Client: A phenylalanine sits on a strand of my target, the ribosome-associated translation inhibitor RaiA from Spirochaetia, and my minibinder lies across that sheet.

The target is: MNIEIRGVHHEVGEKEKDLINKKLGRLSFAEDGIVDLHFIIMKEKSGFKVESTVHFRWGHQFFLHADDHDVTKAIDLLFDKLEVAITKEKEKIKEHKGGVSPDKV

The starting binder is: GEDVDEGRQVYRVIVKIGDKRYAAYFRFEKDNEELRKDAVKKLKELGKKYKDGDVEKIYEEVEKYFLKKYGLDPEELVLTMAREVNQ

Computed backbone of the complex, before any changes:
């Protein structure tokens, strides 16, 4: 799983990087199916937008975002959404049989 | 927000920078085919111009290009790219 963290209108600090890295444990159930997991932390006029792009080994990709005036809380919200969305993606693969098996590399 | 699980369309393109392959992911706030095609073309052009490790320079040039040509701020075109990890 390849991680990238970028700031837009914002220089990403070590505290934010450490928080993201700590929260990666919540996604360990899907680590073998995720090729790229990218994050953007964007400063807006009255807060932060945090985004993530997920690219799976079977070729599907999506992005999510969360907003809060506090960057730490925006990251927390983003990971709540990531966990739900990635779980749904894995369930779709099991139901359809048409996807590449996530257990094989 | 309302795009938690479905999200707006995010595009993936492989860009060669030097002798290395990069995966670039981008989206526009207001998506259309012209913007998508121009982003792919511009990223591939910049990959030929720059060397491995020049990702920040490519971000700066993409941002300048889309601002000048379309009036888009960086928050309206969001881009990440990283070197592909061999499997």
């Amino acid at each position: 799983m390849n991680i990238e963290i970028r700031g837009v209108h914002h220089e990403v600090g070590e505290k934010e990087k450490d928080l993201i890295n700590k929260k990666l444990g919540r996604l360990s159930f899907a680590e073998d199916g995720i090729v790229d997991l990218h994050f953007i932390i964007m400063k807006e006029k009255s807060g932060f937008k945090v985004e993530s792009t997920v690219h799976f080994r079977w070729g599907h990709q999506f992005f999510l975002h969360a907003d809060d005036h506090d960057v730490t809380k925006a990251i927390d919200l983003l990971f709540d959404k990531l966990e739900v969305a990635i779980t749904k993606e894995k369930e779709k693969i099991k139901e359809h049989k048409g996807g590449v098996s996530p257990d094989k590399v | 927000g309302e795009d938690v699980d479905e999200g707006r369309q995010v595009y993936r393109v492989i860009v060669k920078i030097g002798d290395k392959r990069y995966a670039a992911y981008f989206r526009f706030e207001k998506d259309n085919e012209e913007l998508r095609k121009d982003a792919v073309k511009k990223l591939k052009e910049l990959g030929k111009k720059y060397k491995d490790g020049d990702v920040e320079k490519i971000y700066e040039e993409v941002e300048k290009y889309f601002l000048k040509k379309y009036g888009l701020d960086p928050e309206e075109l969001v881009l990440t790219m990283a070197r592909e990890v061999n499997q």

What does Val78 to Pro do in the binder?

Consultant: By the model, it makes binding more likely. All structures and outcomes here are computed, not measured. In this loop, valine touches the target's Ile40 and Glu51; proline keeps Glu51 and trades Ile40 for Met42. Its ring may stiffen the loop while staying nonpolar. This variant becomes the working design.

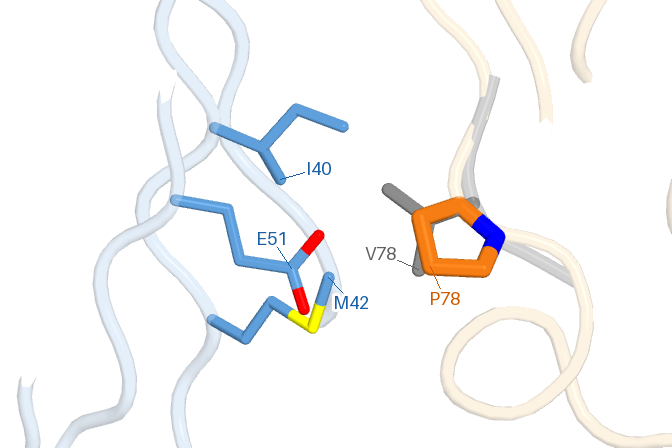
Val78 to Pro beside target Ile40, Met42 and Glu51, with the old side chain gray, the new orange and target residues blue. The close-ups each come from a single predicted structure, whose polar contacts are dashed; a bond that most other predictions lack is treated as absent in the text.

Client: And the binder's Glu84 to Lys?

Consultant: The predicted chance of binding hardly moves. Neither side chain at this loop position keeps contact with the target, which probably explains why reversing the charge matters so little. Glu84 stays.

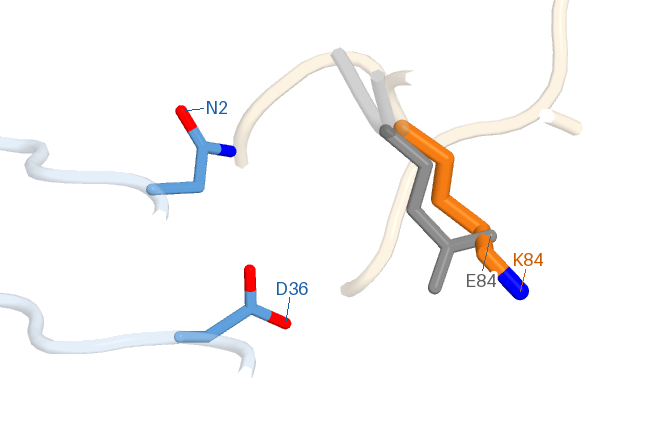
Glu84 to Lys, with target Asn2 and Asp36.

Client: What about Glu6 to Tyr, Arg27 to Tyr and Ala82 to Ser together?

Consultant: That variant is less likely to bind, by the model. Binder strand residue 27 stays against the target's Phe63 but loses its salt bridge to Glu51. Tyr6, in a loop, only grazes the target, while Ser82 leaves target Glu4 to hydrogen-bond with Asp36 and His38. The lost bridge may outweigh those bonds, but no edit is isolated, and none is kept.

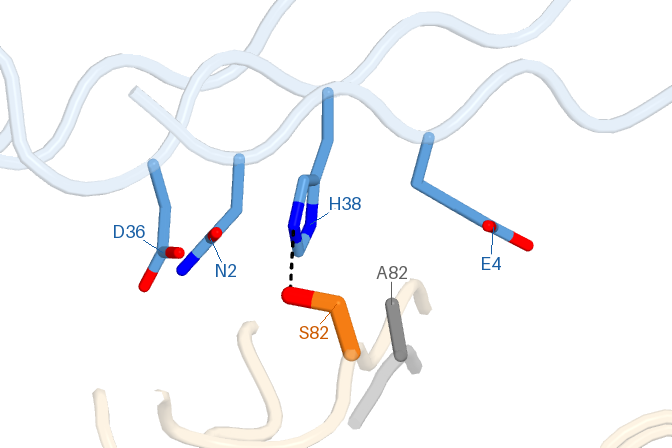
Ala82 to Ser, with target Asn2, Glu4, Asp36 and His38.

Client: Val85 to His?

Consultant: The model makes binding far less likely. Valine, in the binder's tail, rests against the target's Asn2; with histidine, the binder has no reliable placement. A larger, more polar ring may fit poorly there, though no new contacts can be trusted to show it. Valine remains.

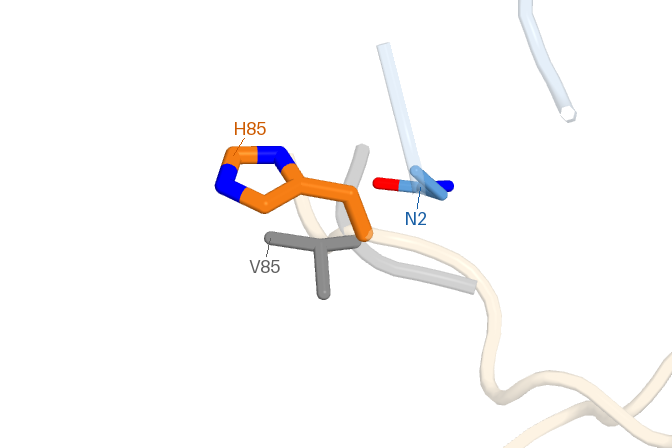
Val85 to His near target Asn2, overlaid on the earlier pose.

Client: Suppose I combine Pro74 to Leu, Leu79 to Trp and Ala82 to Glu.

Consultant: Predicted binding becomes much less likely, and the complex is uncertain. In the working design, loop residue Pro74 touches target His9, Leu79's strand backbone bonds to target Arg6, and Ala82 meets target Glu4. A glutamate could repel Glu4, or tryptophan could crowd the strand, but these are guesses. We drop all three.

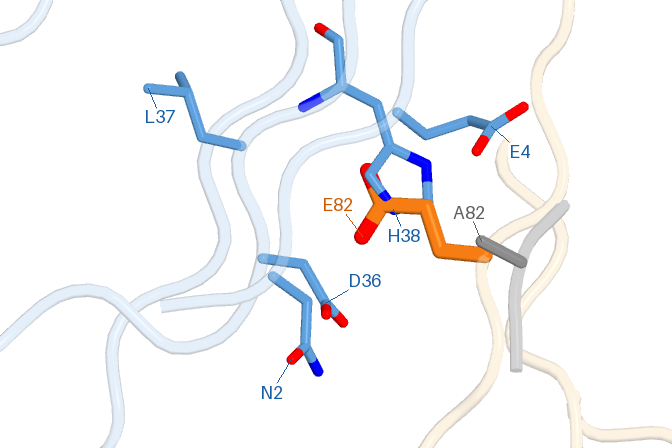
Ala82 to Glu overlaid on the earlier pose, with target Asn2, Glu4, Asp36, Leu37 and His38.

Client: Arg27 to Tyr, Glu63 to Ile and Glu84 to Val?

Consultant: This variant is far less likely to bind, by the model, which finds no dependable arrangement. The edits remove the charges behind the salt bridges from binder Arg27 to target Glu51 and from binder Glu63, on a helix, to target Arg6. That seems a likelier cause than position 84, which has no steady contact. The working design stands.

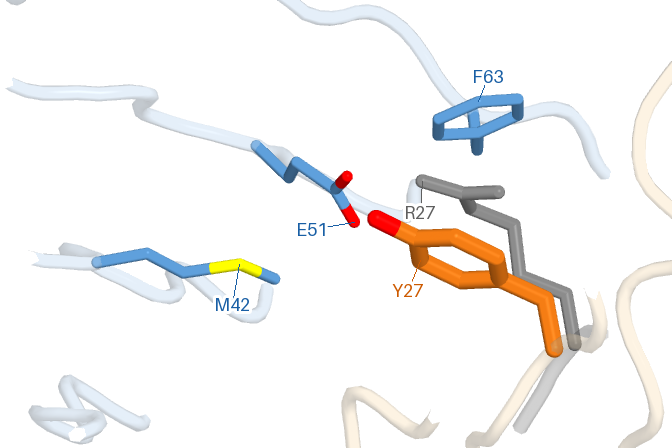
Arg27 to Tyr overlaid on the earlier pose, with target Met42, Glu51 and Phe63.

Client: How about Gly1 to Asp, Pro74 to Glu and Leu79 to Ile?

Consultant: The computed likelihood of binding falls sharply, leaving no trustworthy pose. Beforehand, Gly1 just brushes target Lys88, Pro74 meets His9 and Leu79 bonds to Arg6. Both variants replacing Pro74 and Leu79 fare badly, so that stretch may be sensitive, but I cannot separate the positions. These edits are discarded.

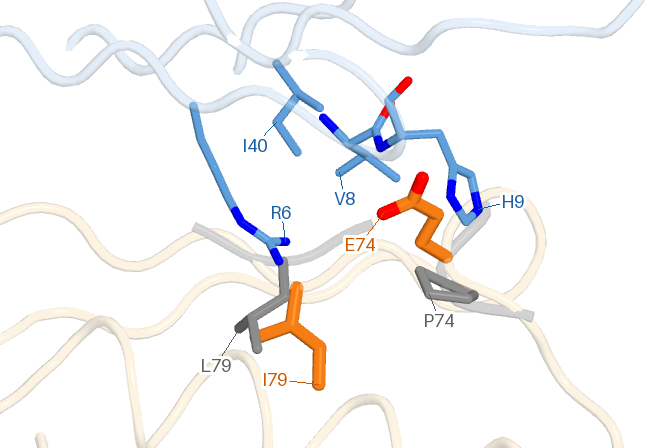
Leu79 to Ile and Pro74 to Glu overlaid on the earlier pose, with target Arg6, Val8, His9 and Ile40.

Client: Val4 to Glu, Glu6 to Tyr and Ala82 to Ser?

Consultant: Together they make the binder more likely to bind, by the model. Position 4 goes from grazing target Leu64 to a backbone hydrogen bond with His65. Tyr6 lies against target Phe62, Leu64 and Ala85, where glutamate had no steady partner, and Ser82 bonds to target His38. The binder's Asp5 and Gly7 also pair backbone to backbone with His65 and Phe63, suggesting that the loop now extends the target's sheet. Credit belongs to the set, which enters the working design.

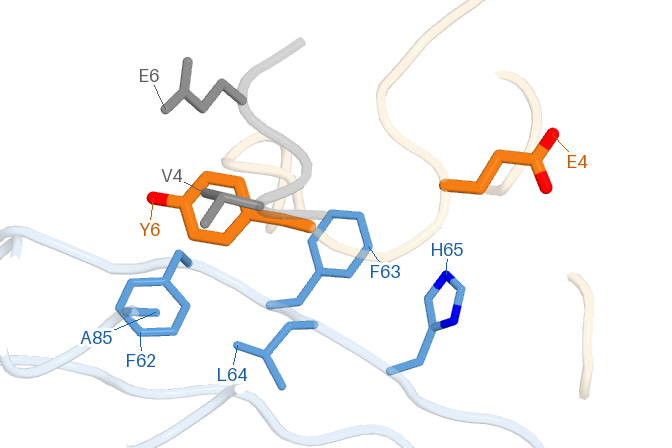
Glu6 to Tyr and Val4 to Glu, the old binder overlaid on the new pose, with target Phe62, Phe63, Leu64, His65 and Ala85.

Client: What does Arg27 to Tyr do alone on that design?

Consultant: It leaves binding far less likely in the prediction. Tyrosine still touches target Phe63 but cannot form the salt bridge to Glu51. The binder's Tyr6 also leaves target Phe62 and Leu64, and its Asp5 loses His65. In this setting, Glu51 seems to need the positive partner, so arginine stays.

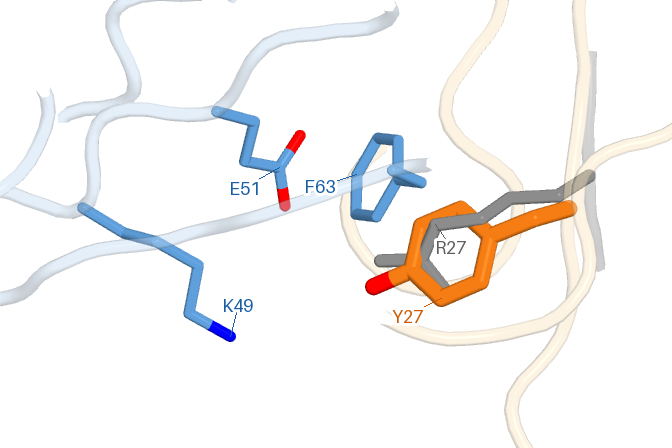
Arg27 to Tyr, with target Lys49, Glu51 and Phe63.

Client: Arg8 to Lys, Tyr59 to Leu and Glu63 to Asp?

Consultant: By the model, this variant is much less likely to bind. On the binder's helix, Leu59 still touches target Arg6 but lacks the hydroxyl that could bond to target Glu4; Asp63 preserves the bridge to Arg6. Loop residue 8 shifts from near target Lys92 onto Phe63, and the backbone pairing through binder Asp5 and Gly7 disappears. The lost hydrogen bonds may be responsible. Nothing carries forward.

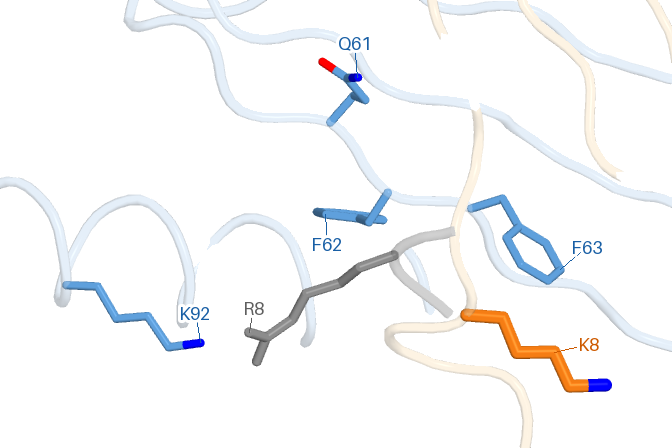
Arg8 to Lys, with target Gln61, Phe62, Phe63 and Lys92.

Client: Gly7 to Ser?

Consultant: Binding is less likely, by the model. Serine keeps the backbone bond to target Phe63, but nearby binder Asp5 loses its bond to His65. Glycine's flexibility may help this loop lie along the strand, and it is retained.

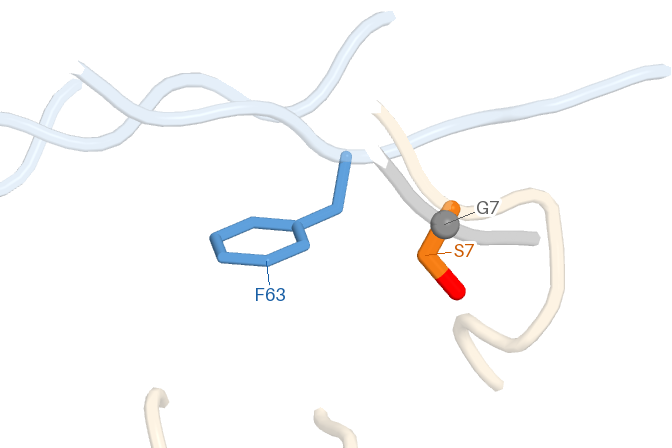
Gly7 to Ser beside target Phe63.

Client: Lys44 to Arg?

Consultant: The predicted outlook is about the same. This binder helix position has no lasting target contact with either residue, and the charge is unchanged. We keep lysine.

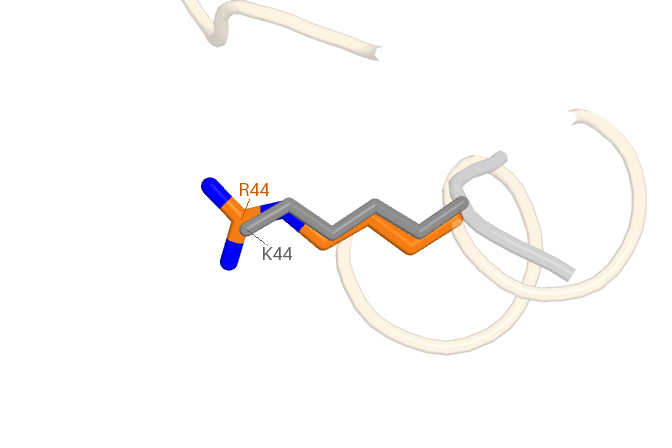
Lys44 to Arg, with no target residue near enough to draw.

Client: Arg8 to Phe, Arg27 to Val and Thr80 to Leu?

Consultant: The modelled chance of binding drops steeply. Phe8 gains target Phe63 and His65, but Val27 gives up the Glu51 bridge. On a binder strand, Leu80 still touches target Arg6, His38 and Ile40 but loses threonine's hydrogen bond to His38. The loop's backbone pairing goes too. Added nonpolar contact apparently fails to repay the polar losses, and the set is dropped.

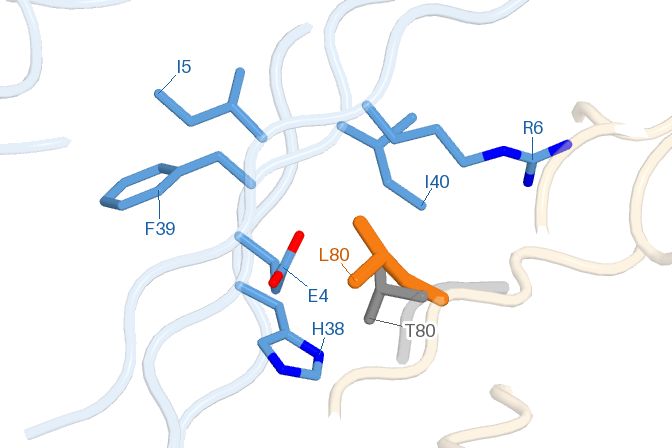
Thr80 to Leu, with target Glu4, Ile5, Arg6, His38, Phe39 and Ile40.

Client: Gly7 to Val, Arg27 to Tyr and Met81 to Asn?

Consultant: That combination is far less likely to bind, by the model, and gets no reliable pose. It replaces the glycine paired with target Phe63 and the arginine bridging Glu51, each already costly to change alone. Met81, on a strand, only skims target Glu4 and His38, and its part is unclear. The working design is unchanged.

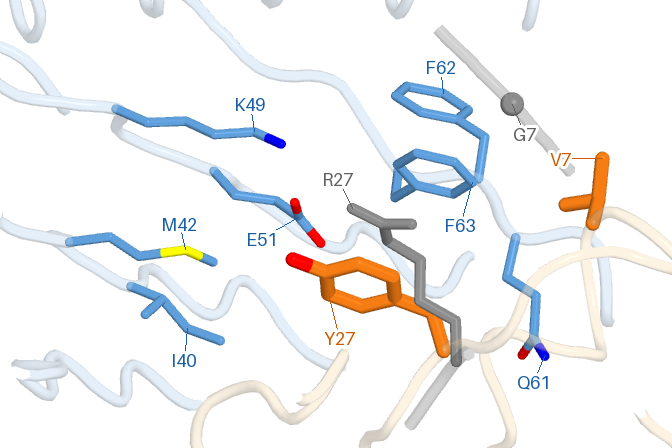
Arg27 to Tyr and Gly7 to Val overlaid on the earlier pose, with target Ile40, Met42, Lys49, Glu51, Gln61, Phe62 and Phe63.

Client: Arg27 to Tyr, Glu29 to Lys and Glu63 to Asp?

Consultant: The model rates this variant more likely to bind. Tyr27 now lies against target Ile40, Thr53 and Phe63, hydrogen-bonding to Thr53, while binder Arg8 takes over the salt bridge to Glu51. That handover may be why tyrosine works here, even though the Asp5 and Gly7 backbone pairing is lost. Binder Asp63 still bridges target Arg6, and Lys29, in a loop, has no steady contact. One or both must matter, since Tyr27 alone does poorly, but their contacts don't show how. All three join the working design.

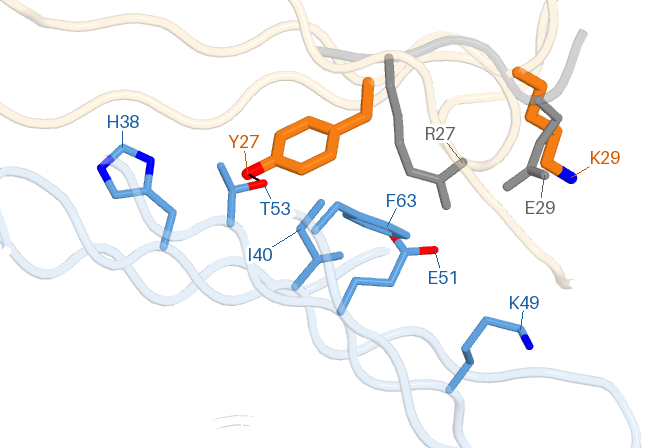
Arg27 to Tyr and Glu29 to Lys, with target His38, Ile40, Lys49, Glu51, Thr53 and Phe63.

Client: Glu75 to Asp, Ser82 to Phe and Val85 to Ala?

Consultant: Binding becomes far less likely, by the model, with no dependable placement. Phenylalanine cannot make Ser82's side-chain bond to target His38, alanine offers target Asn2 less surface, and loop residue 75, previously near target Glu44, stays negative. Crowding at 82 is plausible but unproven. None is kept.

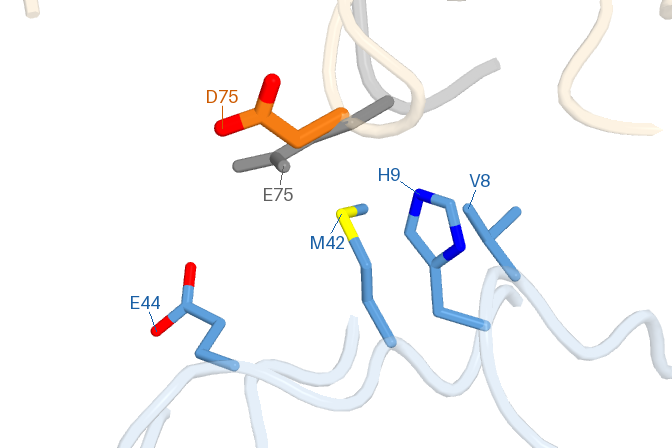
Glu75 to Asp overlaid on the earlier pose, with target Val8, His9, Met42 and Glu44.

Client: Which design comes out best?

Consultant: The one carrying Glu4, Tyr6, Tyr27, Lys29, Asp63, Pro78 and Ser82. By the model, it is far more likely to bind than the start, and its interface is confidently predicted.

Its sequence is: GEDEDYGRQVYRVIVKIGDKRYAAYFYFKKDNEELRKDAVKKLKELGKKYKDGDVEKIYEEVDKYFLKKYGLDPEELPLTMSREVNQ

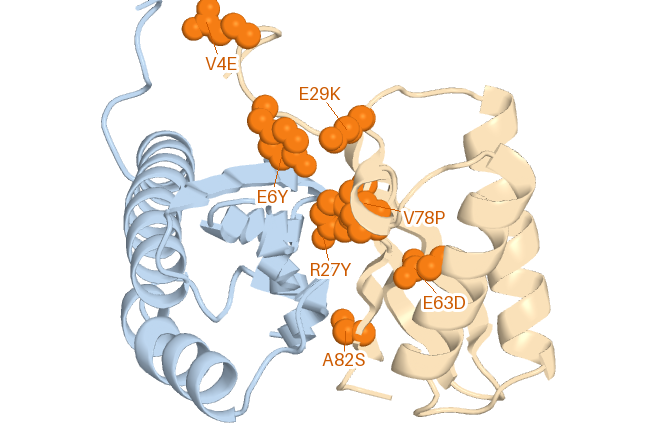
The final complex, target pale blue and binder pale orange, with side chains differing from the start as orange spheres.

Client: So what does this target want?

Consultant: The predictions favor covering its Phe63, here with binder Tyr6, Arg8, Val10 and Tyr27, while giving its Glu51 a positive partner from position 27 or 8. Its Arg6 suits an acid at binder 63 and a backbone bond from Leu79. Its His38 suits small hydroxyl side chains, Thr80 and Ser82. Binder Arg12 and Tyr25 engage target Asp36, though neither is varied, and Tyr59 bonds to target Glu4.

In the binder's loops, the predictions favor glycine at 7, proline at 78 and valine at 85. They argue against leaving target Glu51 unpaired or trading hydrogen bonds for nonpolar bulk and, less certainly because the edits come in groups, against large residues at 82 or replacing Pro74 and Leu79.